# Designing a minibinder for a STAS/SEC14 domain protein

The target is a STAS/SEC14 domain-containing protein from Clostridia.

Target sequence: MERYEVGLKKKSFSLSYNGGEIWCEHLDSLYDKKELLKEKFHQDLLNIGRPSTSSFLAVVLDESDVDLEILELIVEGFVGLKKQIRKVVFVGLTAKMKNYIKKRKTSTLFAMTCIDDLEKAKEWLITK

Starting binder: SKEERAKAIFEEYKLKMKLAKEQGFSVKDARLIFRRFKRTAKIKKMDPKYVKEMRKILKEFEQ

Here is the predicted structure of the unmutated complex.
């Protein structure tokens, strides 16, 4: 099995967490297959954009070679939705990419942060 | 227990690195695996010996 097939087969999904609902966006385990990551995200945006899908998003990026182009594509994808995203947490970014999000969050209408512990990331999403 | 979880995480890492080598992963991809597991070890407050052993395995991959 090709190493990136595991990442492609991971489903993104809605999760009920401590009285709130979260969307878990799985873009992890795609390694150097950046175009496949972009395609997967674009397809998932259709689901994320549905009114019934949570506006509290966890984006999991562990074991994917994430660059600035990919991060900006993800952020702009959320900005471009007709519904208002409320909070986004990124899981598994390098220090360089975390610094990008720290600067980028000042120009979005939704809160963004980076938390490497997925359970703590979920907690942050549902906390005021 | 905490030590049982740490051992399971380390066994998962060893298996994943073994499979990565068999499947022809690049050194860069192997470092992505190592970085994720090092981060997990920090979050779970695992004994430092585990990260030390994980790094030895990565060095074998790099040869």
């Amino acid at each position: 099995m090709e190493r990136y097939e595991v990442g492609l087969k991971k489903k993104s999904f809605s999760l009920s967490y401590n009285g709130g609902e979260i969307w878990c966006e799985h873009l992890d385990s795609l390694y150097d297959k950046k175009e496949l990551l972009k395609e997967k995200f674009h397809q998932d945006l259709l689901n994320i954009g549905r009114p019934s899908t949570s506006s509290f998003l966890a984006v999991v990026l562990d074991e994917s070679d994430v660059d600035l182009e990919i991060l900006e594509l993800i952020v702009e994808g959320f900005v471009g939705l007709k519904k208002q995203i409320r909070k986004v947490v990124f899981v598994g970014l390098t220090a360089k990419m975390k610094n990008y999000i720290k600067k980028r969050k000042t120009s979005t209408l939704f809160a963004m942060t980076c938390i490497d512990d997925l359970e703590k990331a979920k907690e942050w999403l549902i906390t005021k | 227990s905490k030590e049982e979880r740490a051992k399971a995480i380390f066994e998962e890492y060893k298996l994943k690195m073994k499979l990565a080598k068999e499947q022809g992963f690049s050194v860069k991809d192997a470092r992505l695996i190592f970085r994720r597991f090092k981060r997990t070890a920090k979050i779970k407050k695992m004994d430092p010996k585990y990260v030390k052993e994980m790094r030895k395995i990565l060095k074998e991959f790099e040869q």

Every structure here is predicted, and every binding outcome is computed from those models rather than measured.

## Candidate 1

Problem: The starting binder is the incumbent, the best design so far. What happens when its Asp29 goes to Glu and Leu32 to Ala?

Solution: The modelled interaction gets much weaker. In the incumbent's helix 2, Asp29 forms a salt bridge with target Arg3 and lies near target Tyr31 and Asp32, while Leu32 rests against target Tyr31, Glu63 and Asp65. The candidate cannot be placed reliably. Alanine may leave a gap, but the mutations' effects cannot be separated.

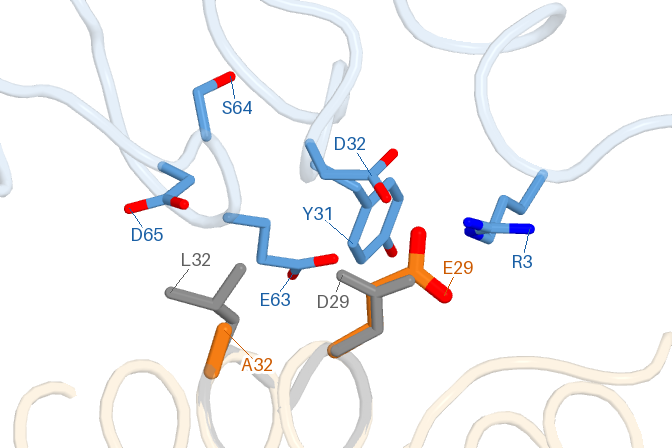
Asp29 to Glu and Leu32 to Ala overlaid on the incumbent's pose, with old side chains gray, new ones orange, and target residues including Arg3, Tyr31 and Glu63 blue. Dashes in these pictures mark polar contacts in a single prediction; the discussion ignores those that don't recur across predictions.

## Candidate 2

Problem: How does the binder respond to Ile33 to Met, in helix 2?

Solution: Its modelled interaction weakens. Ile33 leans on target Tyr31, whereas the methionine version has no dependable pose. A flexible chain may support the ring less well than a branched one.

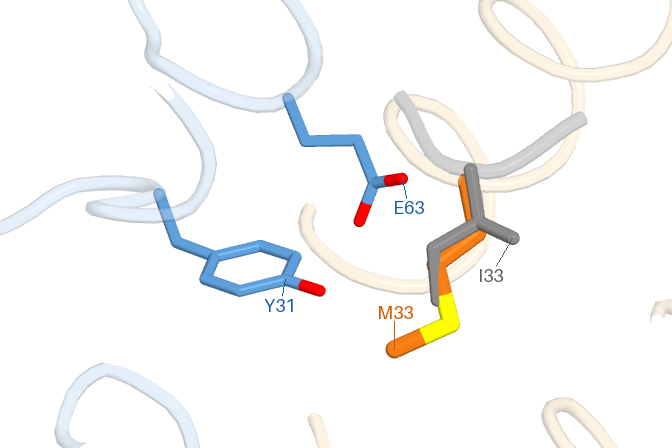
Ile33 to Met, beside target Tyr31 and Glu63.

## Candidate 3

Problem: What follows from Gln23 to Phe with Arg39 to His?

Solution: A large drop in predicted strength follows. Binder Gln23, in helix 1, only grazes target Met1 and Arg3. Binder Arg39, in helix 2, forms salt bridges with target Asp62 and Asp116. Shorter, mostly neutral histidine probably cannot replace these, although the pose is uncertain and Phe23 may contribute.

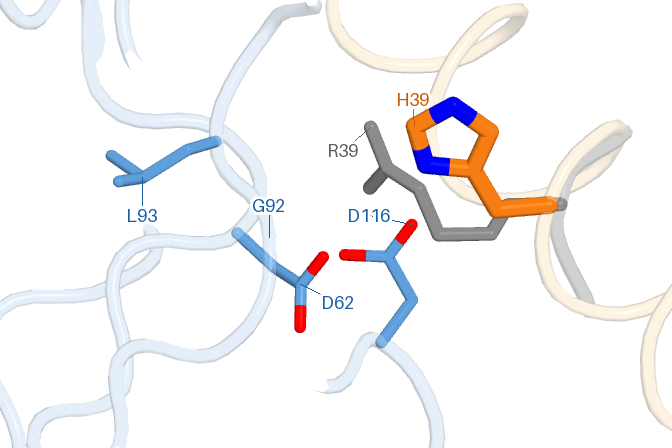
Arg39 to His, with target Asp62, Gly92 and Asp116.

## Candidate 4

Problem: What does Leu32 to Phe do?

Solution: It makes the modelled interaction far weaker. Leucine fits against target Tyr31, Glu63 and Asp65, and a rigid aromatic ring may be too bulky there. No trustworthy pose is available to confirm this.

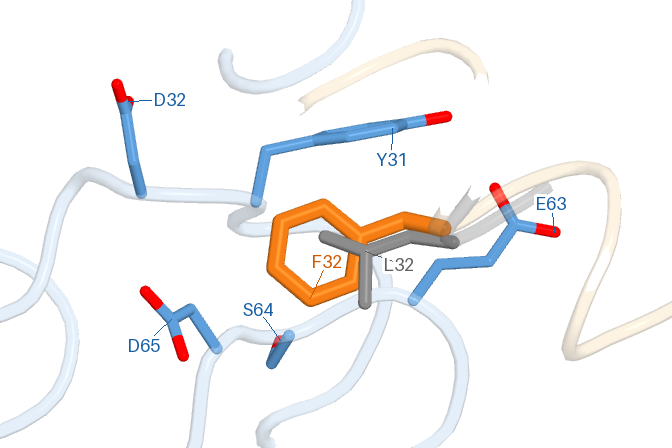
Leu32 to Phe, among target Tyr31, Glu63 and Asp65.

## Candidate 5

Problem: How do Ile43 to Met and Arg55 to Gln fare together?

Solution: The predicted interaction is weaker. Binder Ile43, in helix 2, contacts target Asp116 and Asp117, while Arg55, in helix 3, has no consistent partner on the target. Disturbed packing at position 43 is plausible, but neither mutation is isolated and the new arrangement is unresolved.

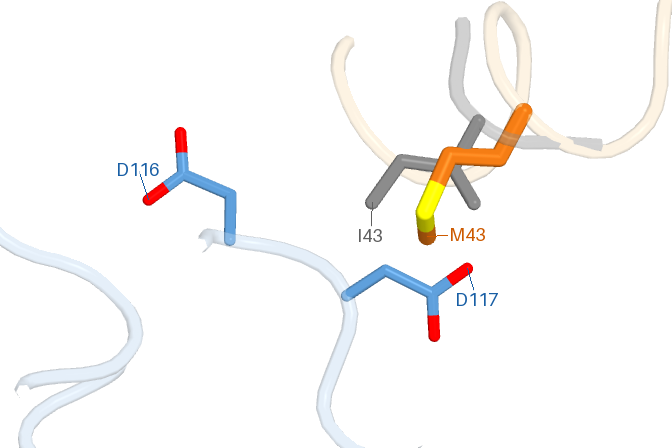
Ile43 to Met, near target Asp116 and Asp117.

## Candidate 6

Problem: What is the effect of Phe25 to Ile, in the loop between binder helices 1 and 2?

Solution: The modelled interaction loses strength. Phenylalanine lies against target Arg3 and Tyr31, whose flat groups generally suit an aromatic neighbor. Isoleucine lacks that face, which may explain why the model settles on no clear placement.

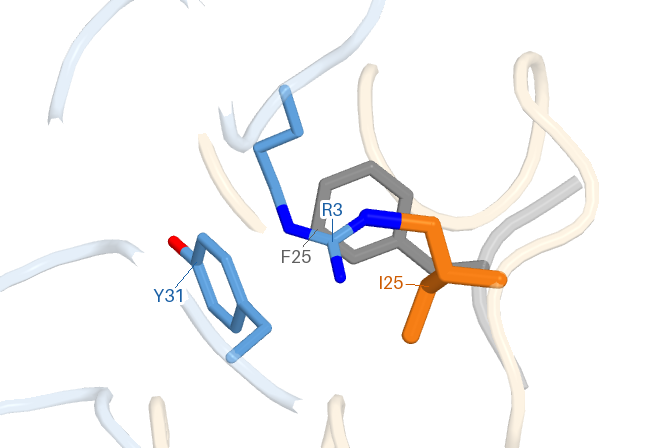
Phe25 to Ile, with target Arg3 and Tyr31.

## Candidate 7

Problem: Leu32 to Ile exchanges one isomer for another. What happens?

Solution: Predicted strength falls sharply. Leucine's contacts with target Tyr31, Glu63 and Asp65 give way to an uncertain pose. Size is unchanged, so branching closer to the backbone is the likely difficulty.

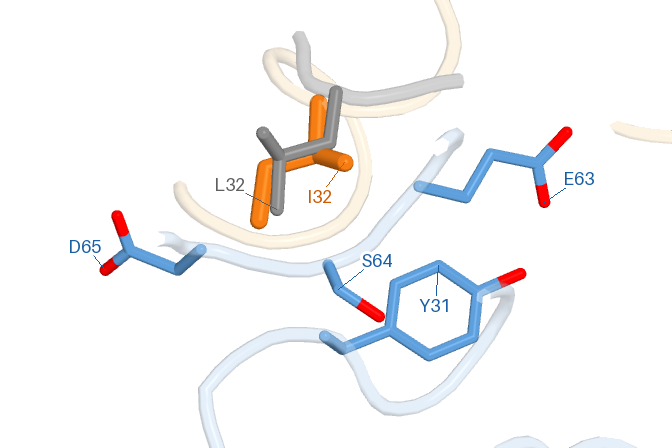
Leu32 to Ile, beside target Tyr31, Glu63, Ser64 and Asp65.

## Candidate 8

Problem: What about the opposite exchange next door, Ile33 to Leu?

Solution: The modelled interaction becomes much weaker. Isoleucine touches target Tyr31, but leucine's contacts cannot be established. Together with the methionine result, this suggests that hydrophobicity alone is insufficient here.

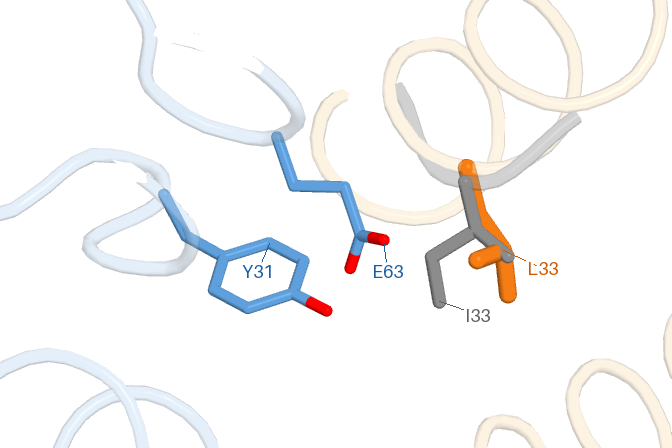
Ile33 to Leu, near target Tyr31 and Glu63.

## Candidate 9

Problem: What comes of Arg36 to Pro plus Ile43 to Val?

Solution: The pair weakens the modelled interaction. Binder Arg36 lies against target Asp62 and forms a salt bridge with target Glu63. Proline removes the charge and may distort helix 2, while valine may reach target Asp116 and Asp117 less well. Without a reliable pose or separate tests, either could matter.

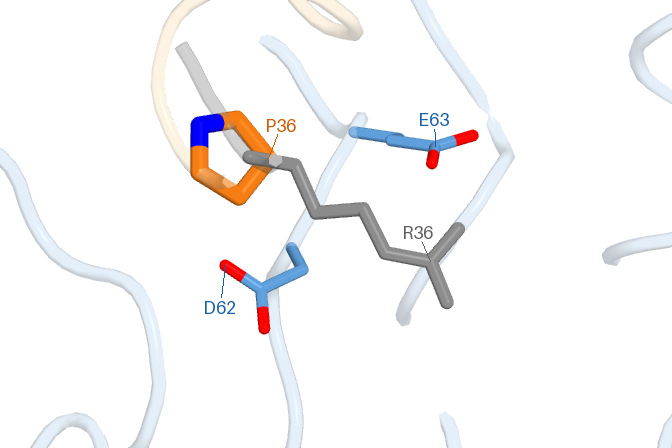
Arg36 to Pro, with target Asp62 and Glu63.

## Candidate 10

Problem: How does Lys16 to Gln with Ile33 to Lys compare with the incumbent?

Solution: Predicted strength is about the same, and the starting binder stays. Position 16, in helix 1, loses its salt bridge to target Glu63. Position 33 trades contact with target Tyr31 for its own bridge to that glutamate, and binder Arg39 loses its bridge to target Asp116. The relocated positive charge may offset these losses.

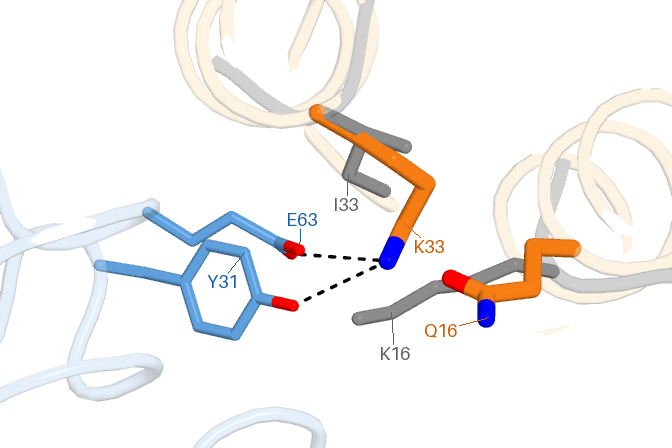
Ile33 to Lys and Lys16 to Gln, with target Tyr31 and Glu63.

## Candidate 11

Problem: What results from Phe25 to Leu and Arg39 to Ala?

Solution: The result is a far weaker modelled interaction. The binder gives up both the ring beside target Arg3 and Tyr31 and the charge paired with target Asp62 and Asp116. No convincing pose emerges, and each mutation's share is unknown.

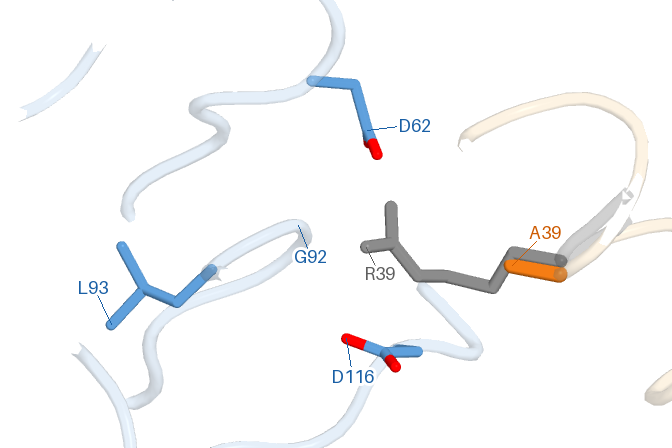
Arg39 to Ala, near target Asp62, Gly92 and Asp116.

## Candidate 12

Problem: How does the binder fare with Asp29 to Asn and Leu32 to Ile?

Solution: The interaction gets weaker in the model. Both original residues touch target Tyr31, and the new contacts are uncertain. The decline is milder than with Leu32 to Ile alone, hinting that asparagine compensates in part.

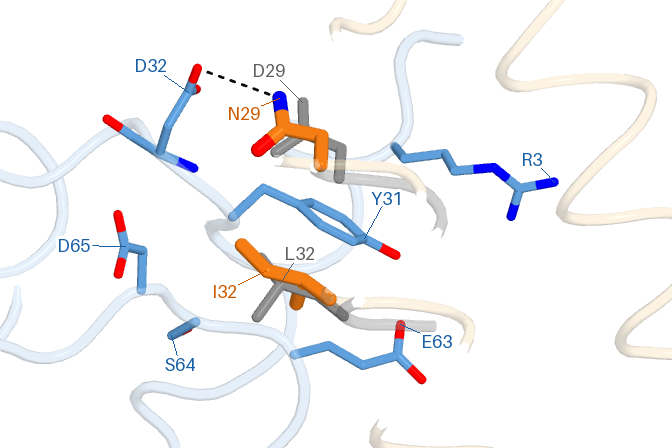
Leu32 to Ile and Asp29 to Asn, among target Tyr31, Asp32 and Glu63.

## Candidate 13

Problem: What do Glu22 to Lys and Arg36 to His do together?

Solution: The modelled interaction gets much stronger, and this candidate becomes the incumbent. Binder His36 keeps arginine's contact with target Asp62 and Glu63, replacing the salt bridge to Glu63 with a hydrogen bond. Binder Arg39 gains a hydrogen bond to the backbone of target Gly92, though it also nears the like-charged target Lys98. Position 22, in helix 1, makes no lasting target contact before or after.

Compact histidine may seat helix 2 better, and Lys22 may favor this acidic surface from a distance. Neither can be credited alone.

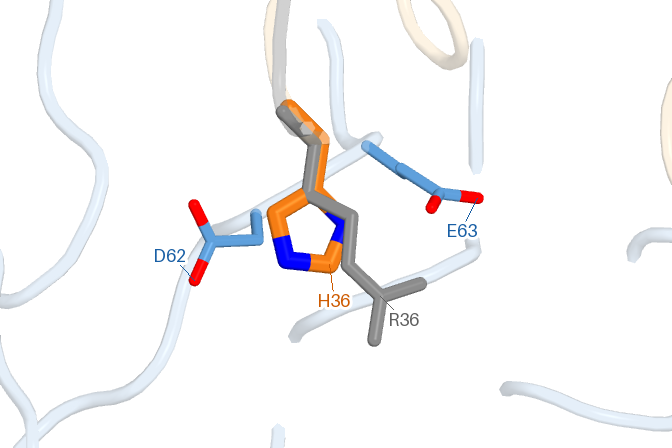
Arg36 to His, beside target Asp62 and Glu63.

## Candidate 14

Problem: With Lys22 and His36 carried forward, what does Asp29 to Asn do?

Solution: It strengthens the modelled interaction and joins the incumbent. Binder Asp29 touches target Tyr31 but sits near the negative target Asp32, and by now lacks its starting bridge to target Arg3. Asparagine keeps the tyrosine contact and hydrogen-bonds to both the side chain and backbone of target Asp32, apparently turning repulsion into attraction.

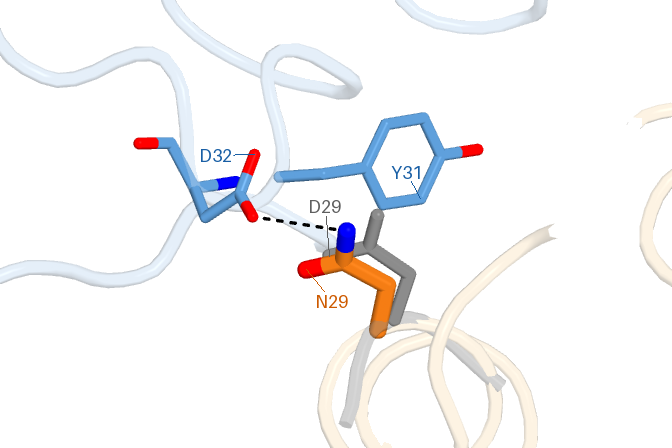
Asp29 to Asn, with target Tyr31 and Asp32.

## Candidate 15

Problem: How does Leu32 to Ile behave in this incumbent?

Solution: The predicted interaction is much weaker, so leucine stays. Isoleucine still touches target Tyr31, Glu63 and Asp65 but misses Ser64, and binder His36 loses its hydrogen bond to target Glu63. The altered branching seems to disturb the neighboring helical turn too.

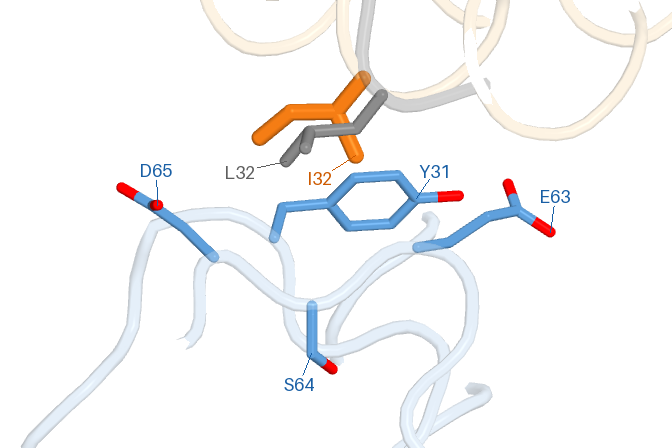
Leu32 to Ile, among target Tyr31, Glu63, Ser64 and Asp65.

## Candidate 16

Problem: What happens with Asn29 to Val?

Solution: Modelled strength drops steeply, and the incumbent stands. Valine still contacts target Tyr31 and Asp32, but its side chain cannot form hydrogen bonds, a likely cause. Elsewhere, binder Phe25 leaves target Tyr31, binder His36 switches its hydrogen bond from target Glu63 to Asp62, and binder Lys28 approaches the like-charged target Lys34.

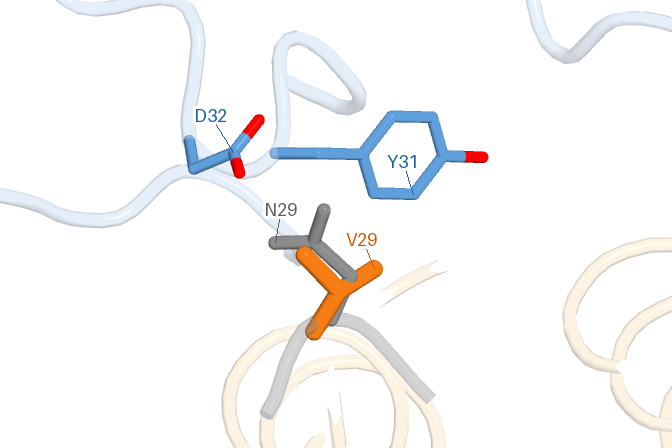
Asn29 to Val, beside target Tyr31 and Asp32.

## What this target wants

The best design is candidate 14, carrying Glu22 to Lys, Asp29 to Asn and Arg36 to His. Its interface is confidently predicted, and its modelled interaction is much stronger than the starting binder's.

Final binder: SKEERAKAIFEEYKLKMKLAKKQGFSVKNARLIFRHFKRTAKIKKMDPKYVKEMRKILKEFEQ

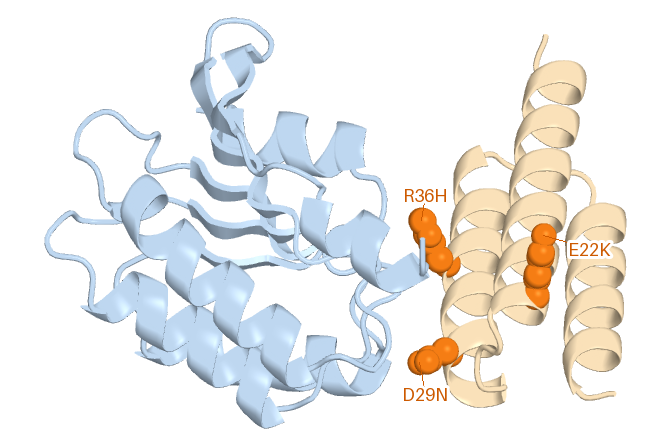
The final complex, with the target pale blue, the binder pale orange, and side chains that differ from the start as orange spheres.

The predictions favor an interface carried by binder helix 2 and the preceding loop, with closely fitted side chains around target Tyr31. That means aromatic Phe25, leucine at 32, and isoleucine rather than leucine or methionine at 33. Lysine at 33 is tolerated alongside Lys16 to Gln. Position 29 does best with neutral, hydrogen-bonding asparagine facing target Asp32.

Along the target's acidic surface, the favored design pairs Lys16 and His36 with target Glu63, and Lys28 with target Asp65. Its Arg39 reaches target Asp116 and the backbone of Gly92 and Leu93, while its Ile43 rests on target Asp116 and Asp117. Support for binder Lys16, Lys22, His36, Arg39 and Ile43 comes only from contacts or paired mutations, and Lys28 is untested.

The predictions argue against an acidic or purely hydrophobic residue at 29 and, less directly, against proline at 36 or losing the charge at 39. They also warn against treating hydrophobic residues as interchangeable: at 32 and 33, merely moving a branch greatly weakens the modelled interaction.